Client: The target is small ribosomal subunit protein bS6 from the Patescibacteria group: MAKHGFYAKIKVTFMQYELVLVVKVGSDIAKASEAVKDLLEKTGYSIAVNEDWGKKKLAYPLKKQTEGHYLYFTIAGTVNPNLLHTKFKQDESILRMLVVRKEEEQNNNQIVK

The starting antibody Fv, numbered sequentially along each chain, is: VH: EVKLLESGPGLVQPSQTLSLTCTVSGFSLKSNPASWVRQPPGKGLEWIAAIYLLGFTLYNSALKSRLSINRDTSKSQVFLKMNSLQTEDTAIYFCTRRNHYDNSFYWGPGTMVTVSS VL: DIQMTQSPPSLSASLGDKVTITCQASQDVHKYLAWYQQKPGKAPRQLIRYASTLNLGTPSRFSGSGSGRDFSFSISNVASEDIASYYCLQTNHGRTFGAGTKLEIK

Structure prediction before any mutation:
Amino acid sequence: MAKHGFYAKIKVTFMQYELVLVVKVGSDIAKASEAVKDLLEKTGYSIAVNEDWGKKKLAYPLKKQTEGHYLYFTIAGTVNPNLLHTKFKQDESILRMLVVRKEEEQNNNQIVK
Amino acid sequence: EVKLLESGPGLVQPSQTLSLTCTVSGFSLKSNPASWVRQPPGKGLEWIAAIYLLGFTLYNSALKSRLSINRDTSKSQVFLKMNSLQTEDTAIYFCTRRNHYDNSFYWGPGTMVTVSS
Amino acid sequence: DIQMTQSPPSLSASLGDKVTITCQASQDVHKYLAWYQQKPGKAPRQLIRYASTLNLGTPSRFSGSGSGRDFSFSISNVASEDIASYYCLQTNHGRTFGAGTKLEIK
């Protein structure tokens, strides 16, 4: 019976996600952004990138809005951010949340030592 | 390993349209935003465009009316077009991608674009 | 767009000096600010992320500090290999580079 050595390169990496929030135009964007950041950090995410994409037309109306204010985040953590959908659905100023998990890649630039 | 390589025309004339291609390897464009940054000779760096998840785009507001960024994820390519070129558009154009381990960017070597009569 | 005001535009230093470069943002960028080194003919290299965290391979004589709108970058014990241009980059609201600081050794 052949024994195969299975190399477990144990690398602890957080899963990364891109998060897009569509906020109702006319809302307090700074307050909404702060609330999102607080929730992400309390849930255990780190925030790598935060970008305000401004107003964009929607492909179809959401909650009677034809435009939305887009906020973009890159986040990392061990929890799937789909769990945040329930928390955000109670906020009338949030029209939509989109989450994309980034592909895992081999770390050729990993810090050694 | 993450690699990015820019290619472009080198020399173009004013009023023409610039077309640049960035060919990437070692990652998927579907889930990794890509960007373009330029640097005029002897001058500073200027971010100009990015393409994000699901094809969302973002442009430097001063250049937005002349810019178009697109991608073909099946060919691992990102494209930049810039209309109505002027001599001040002469620059090295870099393709970049964020490095998620240290929040830095991977950079291509850049391609020089000279806008001259 | 966020404007980044970087000072000074150039520095002339002797070997072993300490130099300091500053960046001021037109609005709050929290700690989402990085410092880049660019040598002639090369792509920029990030030295510092999150205002103060050194990247791997960044010598300890480099340092960064600040949050919000006001940021500093310092090189202690300047060496000949530090001849380069230095840029801050904010990533909290879009992406904006400072105008750069050219460091020369006299």

Where does it sit?

Consultant: Against the target's strands, which present hydrophobic V20, W53, Y70 and L98 alongside acidic E18 and E51, and against a loop carrying K102, E103 and E105. Every structure and binding verdict here comes from modelling, not measurement.

Client: What does heavy Y52F do? The tyrosine, in CDR-H2, hydrogen-bonds to target E51 and rests against E51, W53 and Y72.

Consultant: It is predicted to impair binding, and the variant has no reliable pose. Phenylalanine keeps the ring but lacks the hydroxyl, so the bond to E51 probably matters. The start remains the running best.

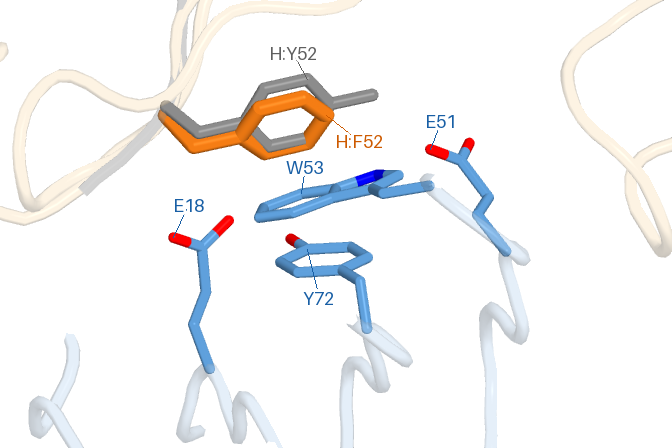
Heavy Y52F near target E18, E51, W53 and Y72, with the old side chain gray, the new one orange and target residues blue. Throughout, dashed lines are the polar contacts of just the one model drawn; some don't hold up in repeat predictions, and the text doesn't count them.

Client: And heavy Y106K + light Y50H? Heavy Y106 has no stable contact, and light Y50 grazes target I47 and A48.

Consultant: The modelled interface is about as good as before, so neither is kept. The histidine meets A48 and hydrogen-bonds to its backbone, while the lysine finds no partner. Heavy R97 loses its salt bridge to target E105 and heavy S31 its packing on K102, perhaps cancelling the gain.

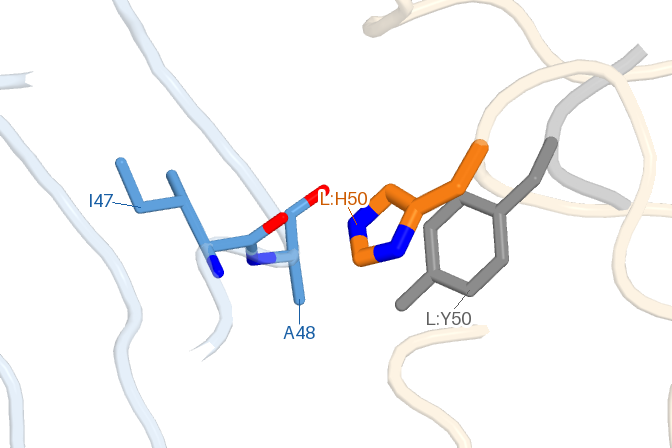
Light Y50H beside target I47 and A48.

Client: Heavy R98, in CDR-H3, lies against target V49. How does R98N fare?

Consultant: It is expected to be a weaker binder and is dropped. With no dependable pose, the reason is uncertain, but asparagine gives up both reach and positive charge facing a rather acidic surface.

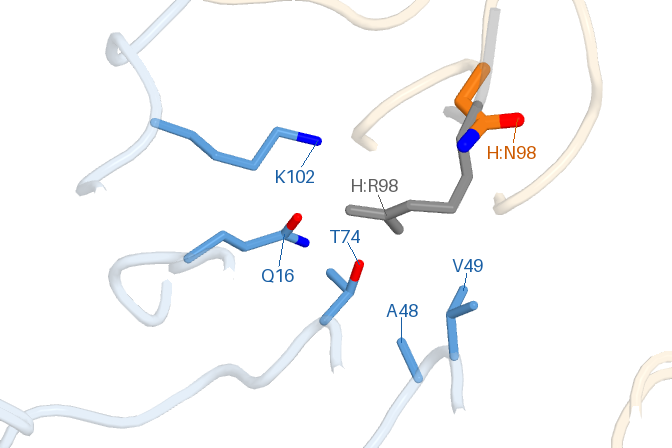
Heavy R98N, laid onto the earlier design's pose, with target Q16, A48, V49, T74 and K102.

Client: Heavy H100 touches target Q16 and bonds to it through the backbone. What about H100N?

Consultant: Predicted binding is essentially unchanged, and the running best stays. Asparagine retains the Q16 contacts, touches K102 and hydrogen-bonds to E105, while heavy S31 comes off K102. A neutral amide seems to rearrange contacts without net benefit.

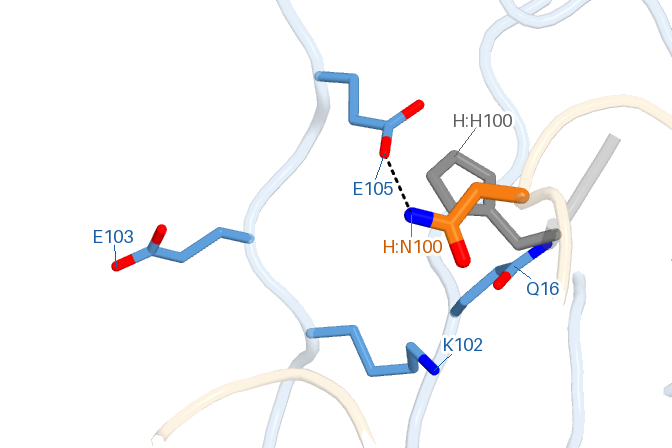
Heavy H100N among target Q16, K102, E103 and E105.

Client: How about heavy L58M + light R95N? The leucine rests on target W53, and the arginine forms a salt bridge with E51.

Consultant: The modelled interface deteriorates, leaving no trustworthy pose, and the pair is set aside. Losing the charge pair could be responsible, as could a more flexible side chain against W53; the two cannot be separated.

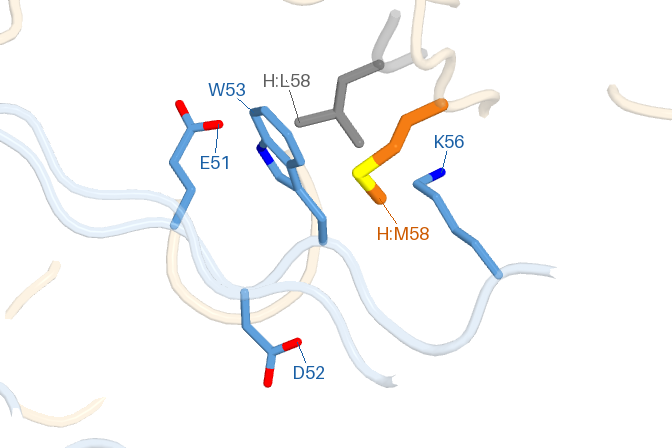
Heavy L58M near target E51, D52, W53 and K56.

Client: Heavy S31, in CDR-H1, contacts target K102 and hydrogen-bonds to the E103 backbone. What happens with S31D?

Consultant: This replacement is predicted to impair binding and is not kept. The model cannot place the variant with confidence. Although K102 is close, an aspartate here may be repelled by E103 and E18.

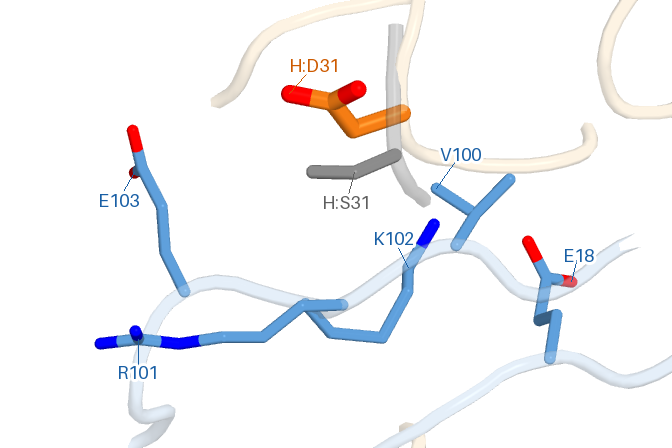
Heavy S31D with target E18, V100, R101, K102 and E103.

Client: What about heavy H100D, again replacing the histidine that touches target Q16?

Consultant: It is expected to be a much stronger binder and becomes the running best. The aspartate forms a salt bridge with target K102, and the pose shifts. Heavy S28 and K30 now hydrogen-bond to E103, while heavy P33 leaves E18, heavy S31 stops packing on K102, and light N92 loses its bond to N50. Since the similarly sized asparagine brings no gain, the charge is the likely cause.

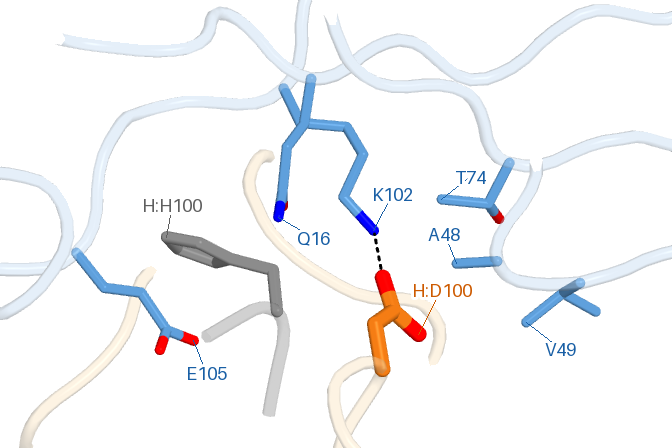
Heavy H100D with target Q16, A48, V49, T74, K102 and E105.

Client: In that pose heavy N103 has no lasting contact. What does N103M do?

Consultant: The modelled interface improves, and the replacement is carried forward. Methionine reaches target V49, plausibly because a longer, nonpolar side chain suits the valine. Heavy D100 also gains contact with V49 and a hydrogen bond to T74, and heavy L54 meets E18, although light R95 loses its salt bridge to E51.

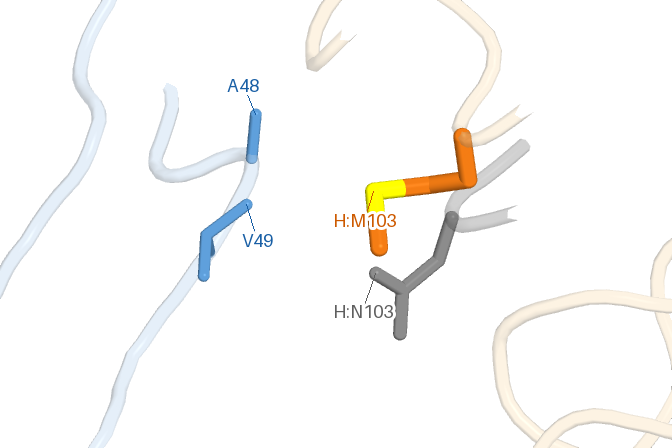
Heavy N103M beside target A48 and V49.

Client: And heavy Y101F + light N92Y? Heavy Y101 now lies on target I111, and light N92 shares a backbone hydrogen bond with D52.

Consultant: Together they are predicted to improve binding, so both join the running best. The phenylalanine settles against target Q16, A48, T74, I75 and A76, a largely nonpolar patch that may suit a ring without a hydroxyl. The tyrosine keeps the backbone bond and spreads over N50, E51 and D52. Heavy M103 leaves V49, and light H93 loses a bond to the D52 backbone. Either replacement, or both, could supply the gain.

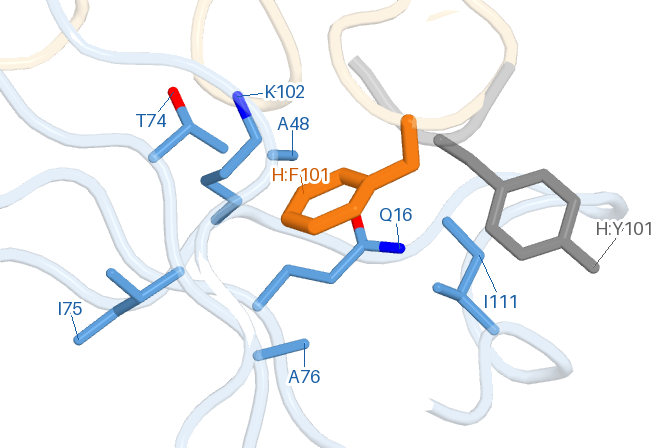
Heavy Y101F with target Q16, A48, T74, I75, A76, K102 and I111.

Client: What about heavy N99T + D102N? N99 only brushes target E105, and D102 has no regular partner.

Consultant: That variant is expected to be a weaker binder and is discarded. Neither new residue holds a contact, and heavy L54 stops packing on E18. The contacts explain little here; a change in the shape of CDR-H3 is one possibility.

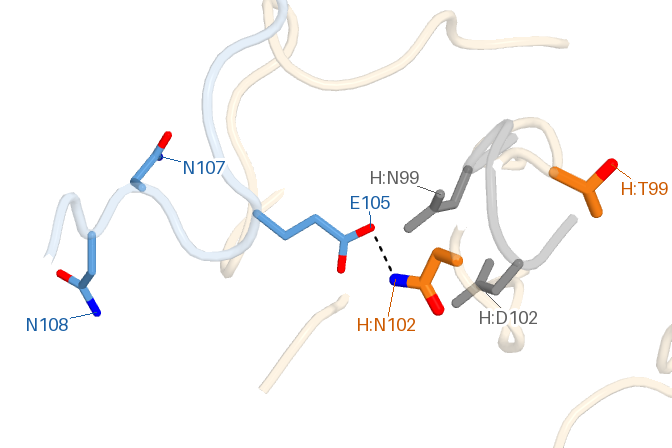
Heavy N99T + D102N near target E105, N107 and N108.

Client: Heavy R97 forms a salt bridge with target E105. How does R97S turn out?

Consultant: The modelled interface deteriorates, so arginine stays. The short, uncharged serine makes no stable contact. Heavy S31 also loses its hydrogen bond to E105, and heavy S28 its packing on E103, suggesting that the salt bridge helps hold this target loop against CDR-H1.

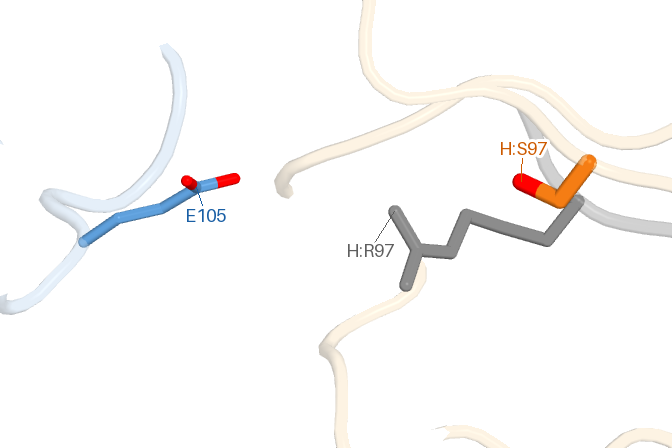
Heavy R97S and target E105.

Client: And heavy F27V + F101I? F27 leans on target E105, and F101 covers Q16, A48 and T74 through A76.

Consultant: The pair is predicted to impair binding and is not adopted. Valine still touches E105, but isoleucine only skims Q16. Heavy N99 gains a bond to E105, while heavy D100 and L54 lose packing on V49 and E18, respectively. The vacated patch is the likelier cause, though neither replacement is tested alone.

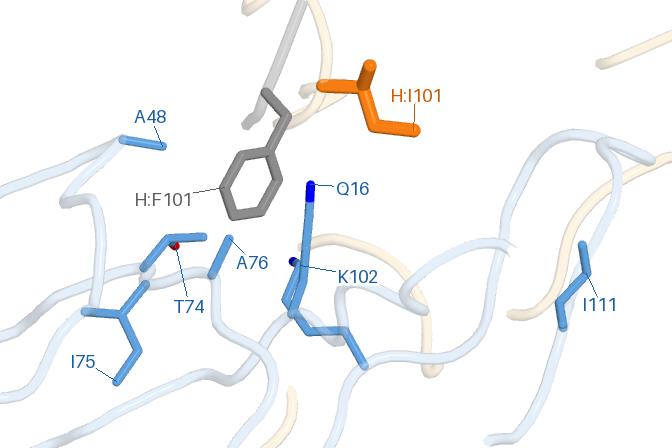
Heavy F101I with target Q16, A48, T74, I75, A76, K102 and I111.

Client: Heavy Y52 now touches target E18, E51, W53 and Y72, still hydrogen-bonding to E51. What does Y52H do?

Consultant: It is expected to be a much weaker binder, and tyrosine is retained. Histidine stays on W53 and Y72 but loses E18 and E51. Heavy S28 and K30 lose contacts with E103, and new packing by heavy L53 and light Y50 does not compensate. Taken with Y52F, this suggests the position needs a hydroxyl held far enough out to reach E51.

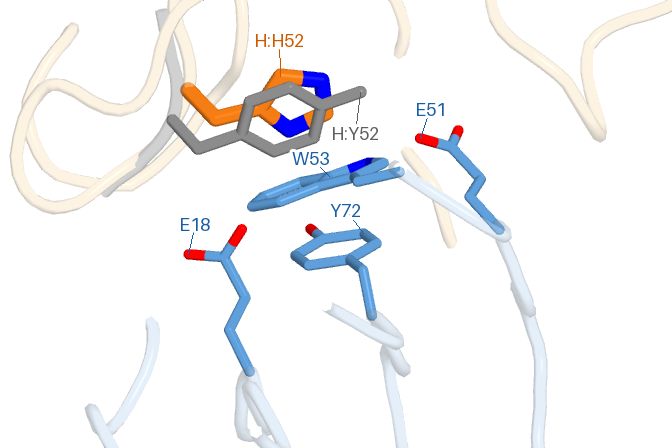
Heavy Y52H among target E18, E51, W53 and Y72.

Client: What about heavy F27L, replacing the ring that leans on target E105?

Consultant: Predicted binding hardly moves, and the running best is unchanged. Leucine keeps the contact, so a ring seems unnecessary here. Light Y50 picks up A48, while heavy S31 loses its bond to E105 and heavy L54 its packing on E18.

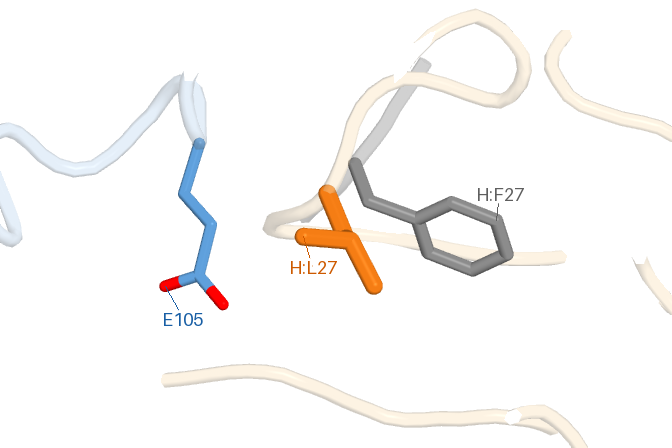
Heavy F27L beside target E105.

Client: And heavy L54F + R98P? L54 sits against target E18, V20, L98 and V100, with a backbone bond to E18. R98 now forms a salt bridge with E51.

Consultant: The modelled interface deteriorates sharply, no credible pose emerges, and both are rejected. Phenylalanine may crowd the leucine's site, while proline removes the charge and constrains the backbone. The earlier R98N result fits a need for arginine, but the blame cannot be divided.

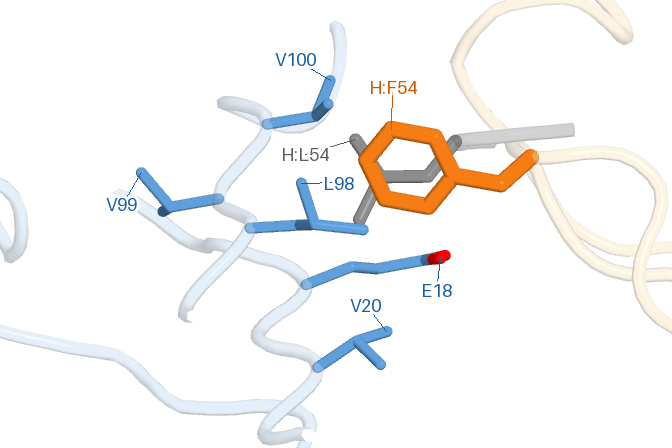
Heavy L54F with target E18, V20, L98, V99 and V100.

Client: How does heavy S28G + D102E fare? S28 touches and hydrogen-bonds to target E103, and D102 has no consistent contact.

Consultant: The variant is expected to bind about as well, and is not carried forward. Glycine gives up E103, and the glutamate finds no partner. The serine's bond therefore looks dispensable, perhaps because water can take its place.

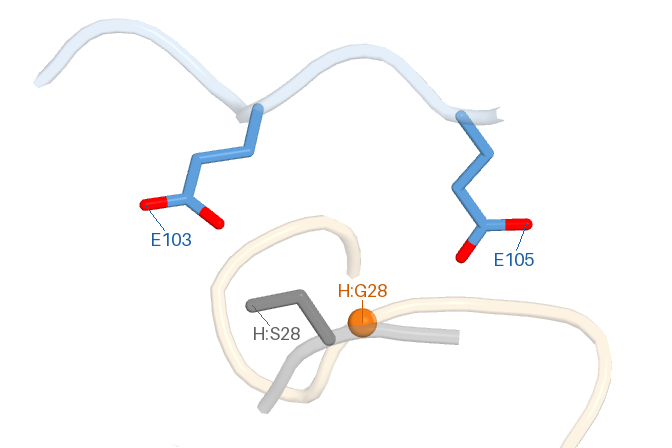
Heavy S28G near target E103 and E105.

Client: What about heavy F101P + D102R, replacing the ring on the patch around target T74 and its unpartnered neighbour?

Consultant: This is predicted to impair binding severely, so neither is kept. Proline barely reaches A48, and arginine makes no lasting contact. Heavy L53 gains packing on E18, but heavy S28, S31 and L54 lose contacts with E103, E105 and E18, respectively. As with isoleucine at heavy 101, the patch is left uncovered, though a distorted loop or the reversed charge could also contribute.

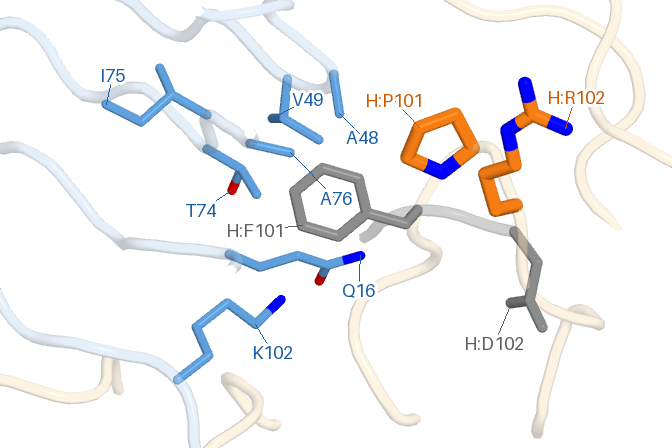
Heavy F101P + D102R with target Q16, A48, V49, T74, I75, A76 and K102.

Client: And heavy L53Q + F56W? L53 touches target V100 and K102 and bonds to E18 through its backbone. F56 lies on V20, W53, Y70 and L98.

Consultant: The variant is expected to be a far weaker binder and is dropped. Glutamine touches and hydrogen-bonds to E18 but leaves V100 and K102. Tryptophan keeps W53, Y70 and L98 but loses V20, and heavy S28 and K30 lose their bonds to E103. Added polarity, added bulk or both probably disturb the hydrophobic fit.

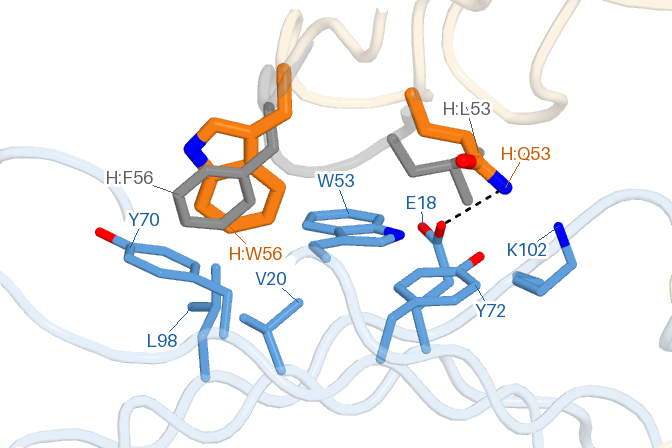
Heavy L53Q + F56W with target E18, V20, W53, Y70, Y72, L98 and K102.

Client: Which design comes out best overall?

Consultant: The one carrying heavy H100D + Y101F + N103M + light N92Y. It has a confidently modelled interface and is expected to be a much stronger binder than the start. Its sequence is: VH: EVKLLESGPGLVQPSQTLSLTCTVSGFSLKSNPASWVRQPPGKGLEWIAAIYLLGFTLYNSALKSRLSINRDTSKSQVFLKMNSLQTEDTAIYFCTRRNDFDMSFYWGPGTMVTVSS VL: DIQMTQSPPSLSASLGDKVTITCQASQDVHKYLAWYQQKPGKAPRQLIRYASTLNLGTPSRFSGSGSGRDFSFSISNVASEDIASYYCLQTYHGRTFGAGTKLEIK

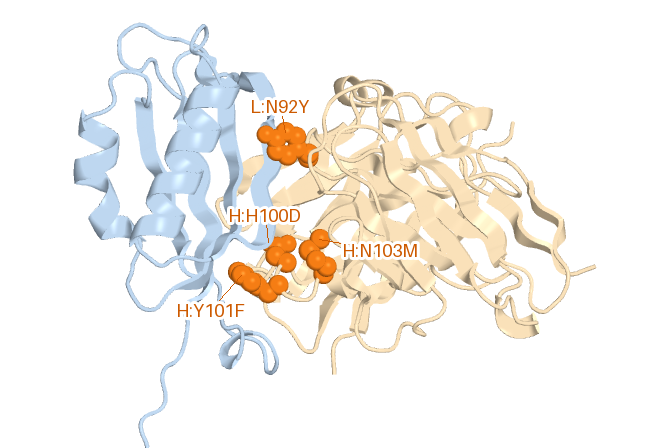
The whole final complex, with the target pale blue, the binder pale orange and side chains that differ from the start as orange spheres.

Client: So what does this target want from a binder?

Consultant: The predictions favor well-placed charges: aspartate at heavy 100 for target K102, and arginines at heavy 97 and 98 for E105 and E51. They also favor tyrosine at heavy 52, whose hydroxyl reaches E51. Methionine at heavy 103 helps when introduced, though its V49 contact does not persist.

On evidence from paired replacements, they favor leucines at heavy 53 and 54 and phenylalanine at heavy 56 over the hydrophobic surface around target V20, L98 and V100. The same caveat applies to phenylalanine at heavy 101 on the patch around T74, and tyrosine at light 92 along N50 to D52.

Heavy 27 and 28 appear more tolerant. The predictions argue against an acid at heavy 31, shortening either arginine, or replacing heavy Y52, and more tentatively against proline at heavy 98 or 101 and extra bulk or polarity in the hydrophobic part of CDR-H2.